# Designing a minibinder against a Tersicoccus WXG100 protein

A tryptophan on a loop near the C terminus was the most distinctive residue of this site, which otherwise consisted mostly of helices bearing leucines, valines and scattered charges. The target was a WXG100 family type VII secretion target from Tersicoccus, possibly one domain of the full protein. The binder had 64 residues, forming two helices joined by a loop. Every structure and binding outcome here was computed, with nothing measured.

Target sequence: MAGESVGGERTAAAVLVDDLAARVRAEAAALTEHRADLGRCACAAWQSRAAQGYRDSLLSLMSGLTGVDADVQSLHQHLGRLAEDLRHGGAGDLLDAEGRVADAVLRGWATPGTTP

Starting binder: MSEEEEIAEKVQDFVEANREKLKALMEKLKNNPEDFTLRDAAEILEILREMPQAVGEIIKRLEA

A script made each variant from the parent, meaning the best design up to that point. Replacements were always in the binder, and target residues are labelled as such.

Variant 1. L48W replaced a helix 2 leucine that lay against target V24 and E27. It was predicted to impair binding severely. No reliable complex emerged, probably because the large indole ring could not fit the space the leucine had filled.

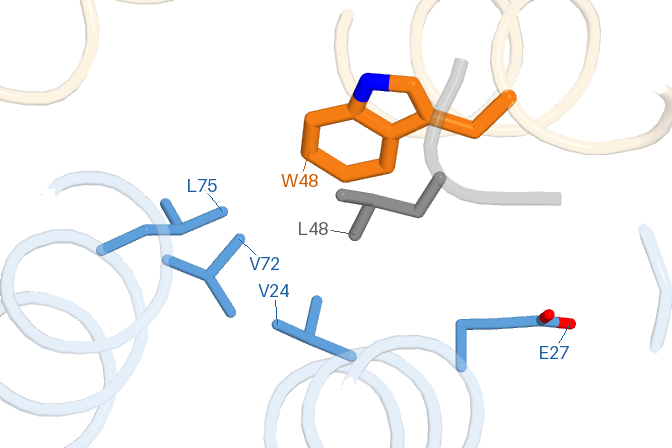
L48W overlaid on the parent's pose near target V24, E27, V72 and L75, with the old side chain gray, the new one orange and target residues blue. Dashes in these pictures mark polar contacts in a single prediction; the text goes by what most predictions agree on, which may be fewer bonds.

Variant 2. M26L changed a helix 1 methionine touching target D71, S74 and L75. The ranking hardly moved. Leucine kept target S74 and L75 but lost D71, while binder F36 reached target L20. Either hydrophobic side chain apparently sufficed.

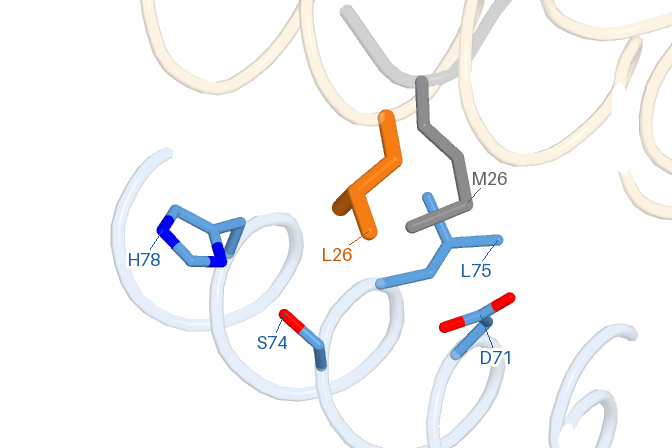
M26L beside target D71, S74, L75 and H78.

Variant 3. E5V altered a helix 1 glutamate resting on target G53 and Y54, and A42N a helix 2 alanine with no lasting target contact. Predicted binding was essentially unchanged. Valine only grazed the target, asparagine found no partner, and binder V15 lost target L61, suggesting that neither replaced residue mattered much.

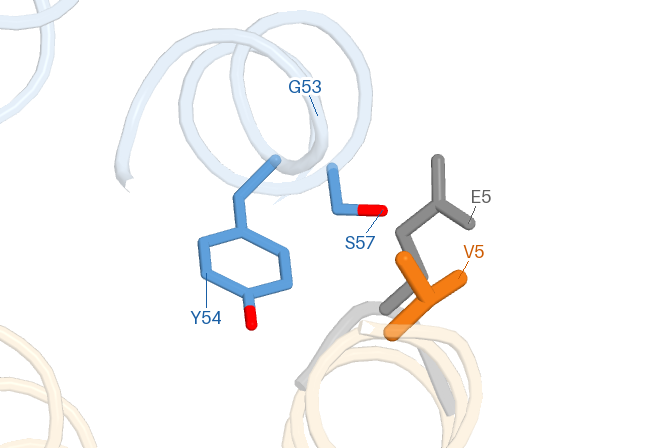
E5V near target G53, Y54 and S57.

Variant 4. I44V and I59A shortened two helix 2 isoleucines, the first touching target L75 and the second target H34, D37 and L38. The variant ranked worse. Both smaller residues barely reached the target. Binder E34 also lost its packing on target R100, and binder P52 its backbone hydrogen bond to target H34. Reduced hydrophobic packing was a likely cause, though the two replacements could not be separated.

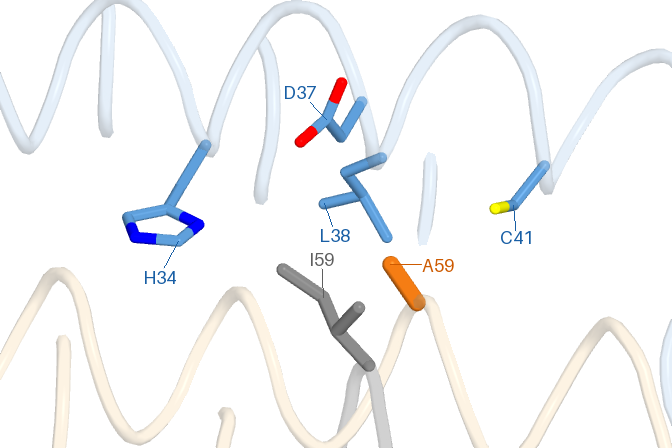
I59A facing target H34, D37, L38 and C41.

Variant 5. I44F put an aromatic ring in place of the isoleucine on target L75, and G56T enlarged a helix 2 glycine that brushed target H34. Together they ranked far worse, and the binder could not be placed with confidence. Added bulk at either position might have pushed the helix off the target.

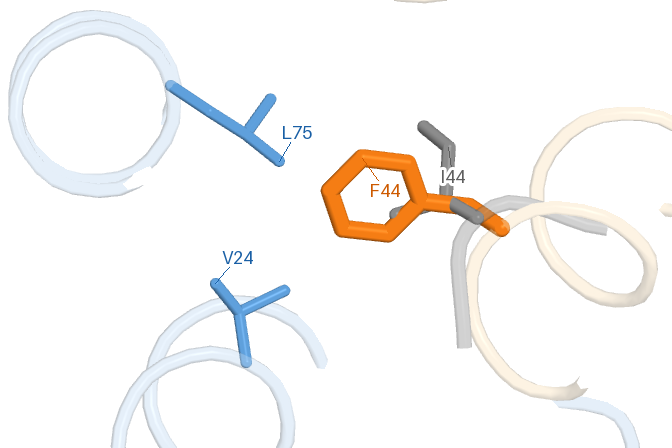
I44F overlaid on the parent's pose near target V24 and L75.

Variant 6. R19E reversed the charge of a helix 1 arginine that touched target G67 and V68, hydrogen-bonded to the G67 backbone and formed a salt bridge with target D71. Predicted binding was greatly impaired, leaving no dependable pose. Glutamate could not donate that hydrogen bond and would probably repel the aspartate.

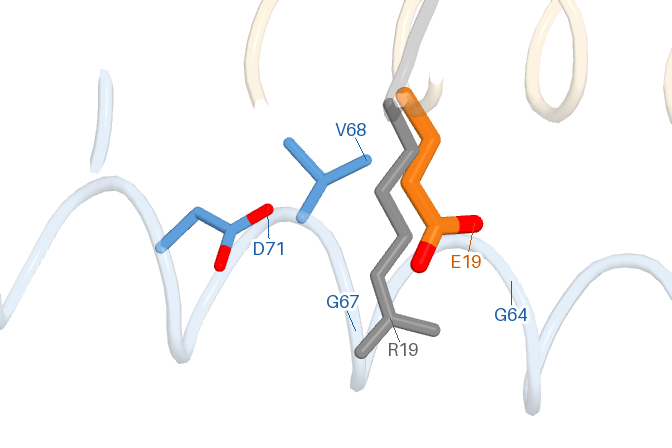
R19E near target G64, G67, V68 and D71.

Variant 7. L38K replaced the binder leucine that lay on target W109 near the start of helix 2. It was predicted to improve binding and became the parent. Lysine still rested on the tryptophan. Binder E63 gained target C41, and binder P52 traded its hydrogen bond to target H34 for packing. Lysine can lay its carbon chain on a ring while keeping its charge in water, which may have suited this loop, but the contacts did not clearly explain the gain.

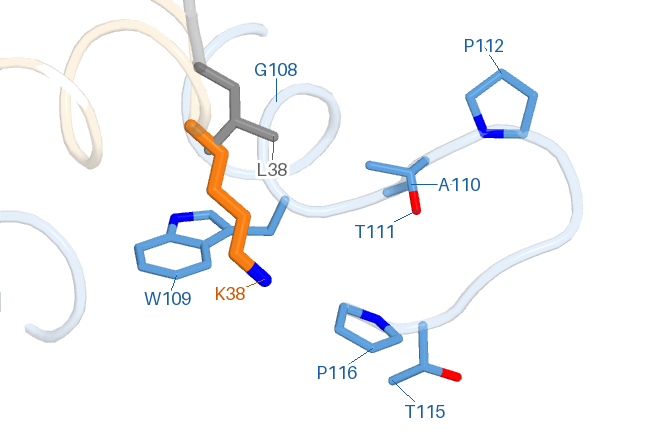
L38K beside target W109 and neighbouring residues G108 to P112.

Variant 8. E5Q removed the charge from a glutamate that, in this parent, only skimmed target G53, Y54 and S57. It ranked level with the parent. Glutamine settled against target Y54, apparently too peripheral a contact to matter.

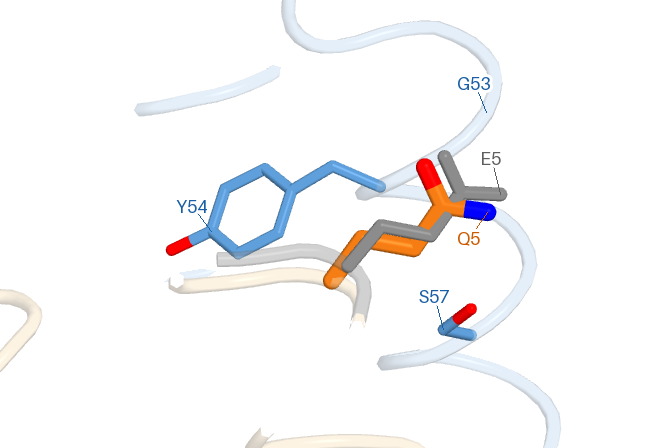
E5Q near target G53, Y54 and S57.

Variant 9. E4K reversed a helix 1 charge beside target Y54, while P52V replaced a helix 2 proline touching target A30, L31 and H34. The pair ranked better and was carried forward. Lysine kept target Y54, and valine kept target A30 and L31 while the backbone hydrogen bond to H34 returned. Binder E5 gained target G53 and binder A41 gained target W109, whereas binder E63 left target C41. Removing a proline may have steadied the helix, but neither replacement was tested alone.

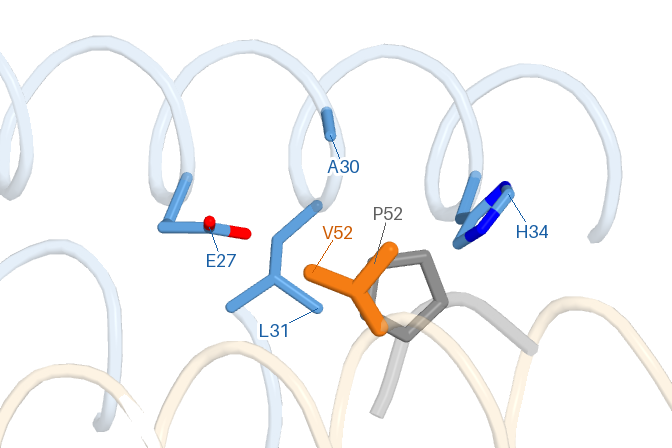
P52V among target E27, A30, L31 and H34.

Variant 10. E5Q, at a glutamate now against target G53 and Y54, was combined with K23R, at a helix 1 lysine touching target D71. No real change in binding was predicted. Glutamine kept both contacts, and arginine added a salt bridge to target D71. That bridge may have been redundant, since binder R19 already paired with the aspartate.

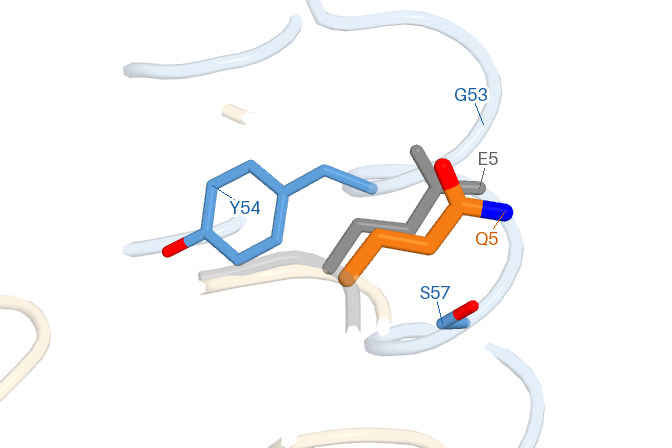
E5Q beside target G53, Y54 and S57.

Variant 11. K23M exchanged the same lysine on target D71 for an uncharged residue. The variant ranked about the same. Methionine scarcely met the aspartate, and binder K38 gained a hydrogen bond to the backbone of target W109. Position 23 seemed not to need a charge.

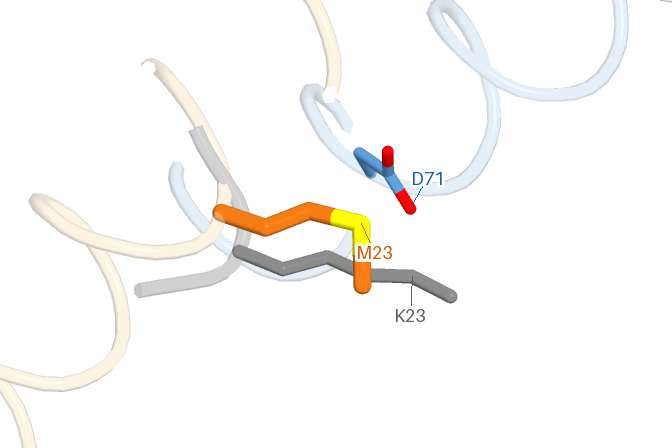
K23M near target D71.

Variant 12. R49Q replaced a helix 2 arginine that formed a salt bridge with target E27. Predicted binding held steady. Glutamine lay against that glutamate and hydrogen-bonded to it, while binder V15 lost target L61. A neutral polar partner appeared to be enough here.

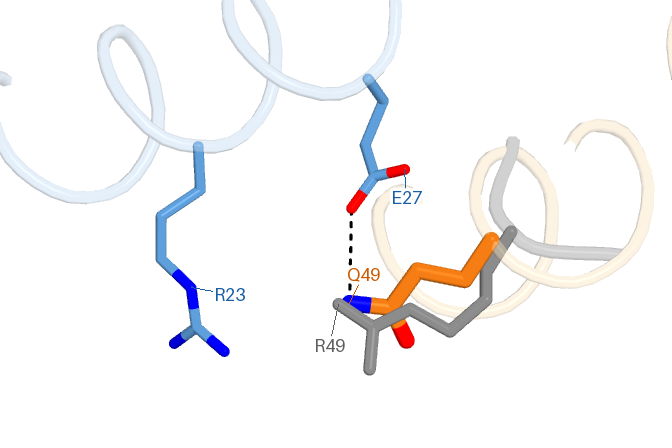
R49Q beside target R23 and E27.

Variant 13. A8R and L29I changed two helix 1 residues, an alanine just reaching target S57 and L58 and a leucine on target H78. The combination was predicted to impair binding. Arginine rested on target S57 and isoleucine kept H78. Binder Q12 gained a hydrogen bond to target S60 and binder F36 reached target L20, but binder E5 and V15 lost contacts with target G53, Y54 and L61. The longer arginine or the β-branched isoleucine may have shifted the helix.

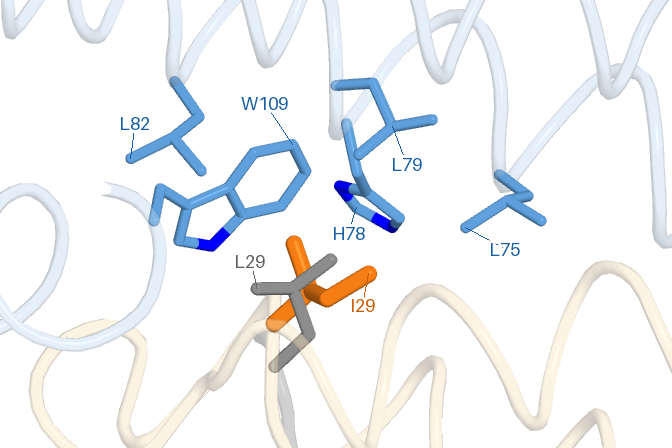
L29I near target L75, H78, L79, L82 and W109.

Variant 14. K4I and E5G replaced the lysine on target Y54 and the glutamate on target G53 and Y54. The variant ranked alongside the parent. Isoleucine kept the tyrosine contact, which glycine largely gave up. Binder A8 gained target S57, while binder V15 and A41 lost target L61 and W109, respectively. This end of helix 1 appeared permissive.

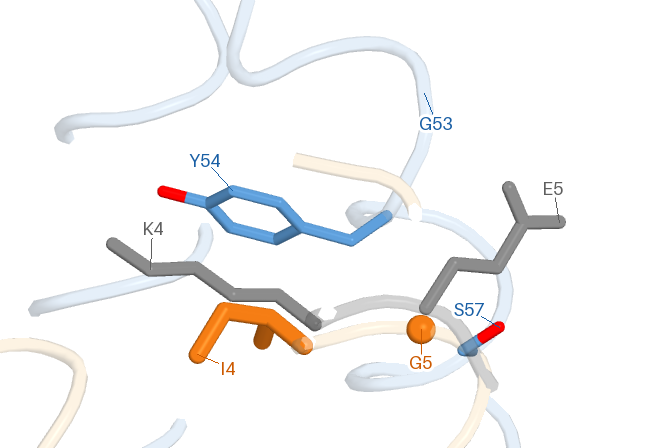
K4I and E5G near target G53, Y54 and S57.

Variant 15. F36W and T37I changed the binder loop, where phenylalanine lay on target W109 and threonine barely met it. The result ranked far worse. The new tryptophan touched target L20, L75 and L79 instead, isoleucine touched target V105 and W109, and binder R49 came close to the like-charged target R23. Despite the new hydrophobic contacts, either residue may have distorted the fit.

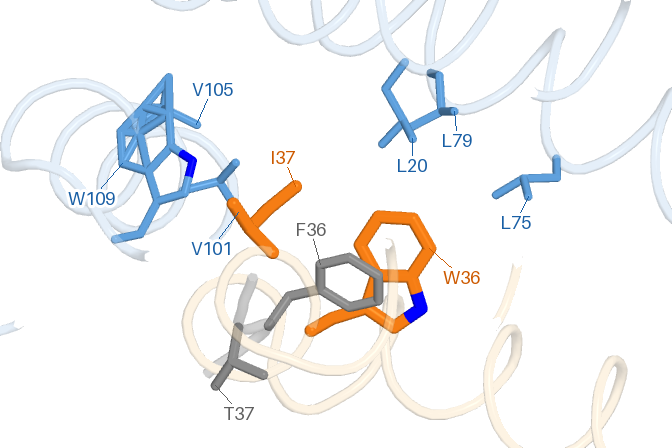
F36W and T37I among target L20, L75, L79, V101, V105 and W109.

Variant 16. T37S trimmed the loop threonine at the edge of target W109. It made little difference to the ranking. Serine was just as marginal a contact, and binder A8 picked up target S57. The threonine's methyl group was probably dispensable.

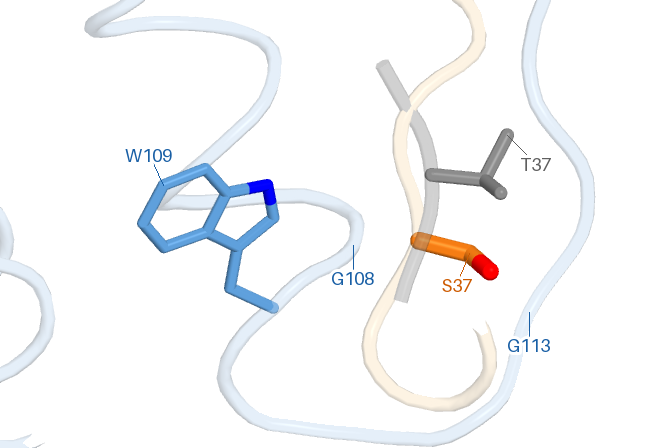
T37S near target G108, W109 and G113.

Variant 17. I44V, at the isoleucine on target L75, came with L45I, at a helix 2 leucine on target L20, R23 and V24. Predicted binding stayed about the same. Valine only grazed target V24 and L75, isoleucine kept the leucine's partners, and binder R49 gained packing on target E27. This pointed toward I59A as the costlier part of variant 4, although the parent and accompanying replacement differed.

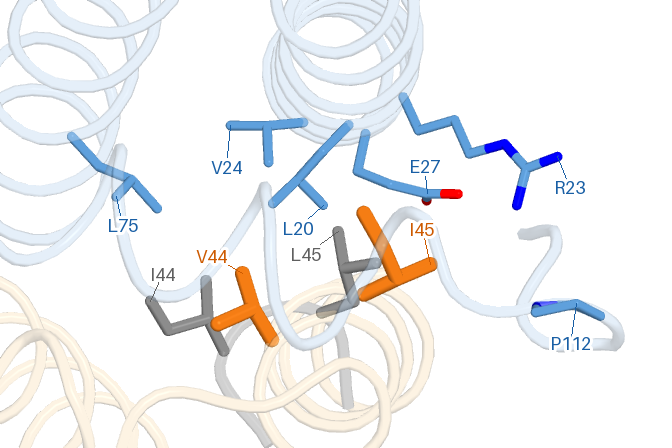
I44V and L45I near target L20, R23, V24, E27 and L75.

Variant 18. P33G replaced a loop proline resting on target V101. It ranked neither better nor worse. Glycine made no lasting target contact, so the proline's packing probably contributed little.

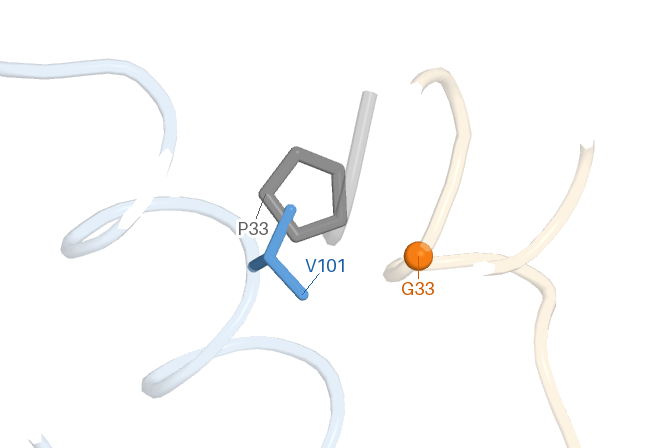
P33G near target V101.

The best design overall was variant 9, carrying E4K, L38K and P52V. It ranked far better than the starting binder, and its interface was predicted with confidence.

Final binder: MSEKEEIAEKVQDFVEANREKLKALMEKLKNNPEDFTKRDAAEILEILREMVQAVGEIIKRLEA

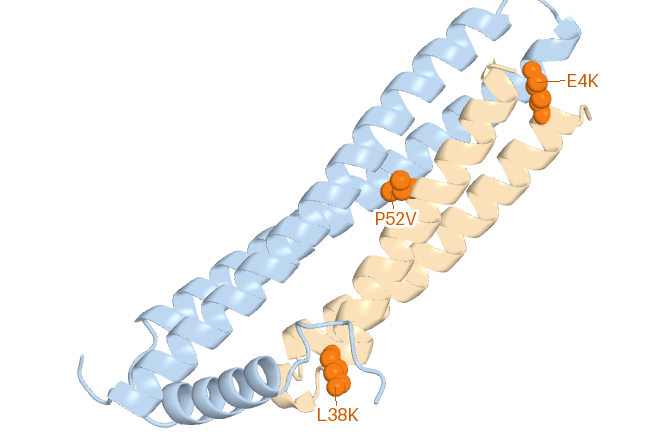
The final complex, with the target pale blue, the binder pale orange and the side chains that differ from the start as orange spheres.

## What the predictions favored

The predictions favored aliphatic side chains along helix 2. Binder I44, L45, L48, M51, V52, V55, I59 and L62 covered a surface that included target L20, V24, L31, L38, L58, V68 and L75. From helix 1, binder V11 and V15 met target L61, and methionine or leucine at position 26 met target L75. Several of these positions were never varied, so their role was inferred from contacts alone.

Among polar residues, the clearest preference was for arginine over glutamate at binder position 19, facing target D71 and the G67 backbone. Lysine was favored over leucine at binder position 38, against target W109. Valine at 52 was favored together with lysine at 4. Binder positions 4, 5, 23, 33 and 49 accepted other side chains with little predicted change.

The single replacements to avoid were L48W and R19E. The pairs I44F with G56T, F36W with T37I, A8R with L29I, and I44V with I59A were also disfavored, without either member being isolated. Overall, the predictions favored a close aliphatic fit and a positive charge facing target D71 over extra bulk in the interface.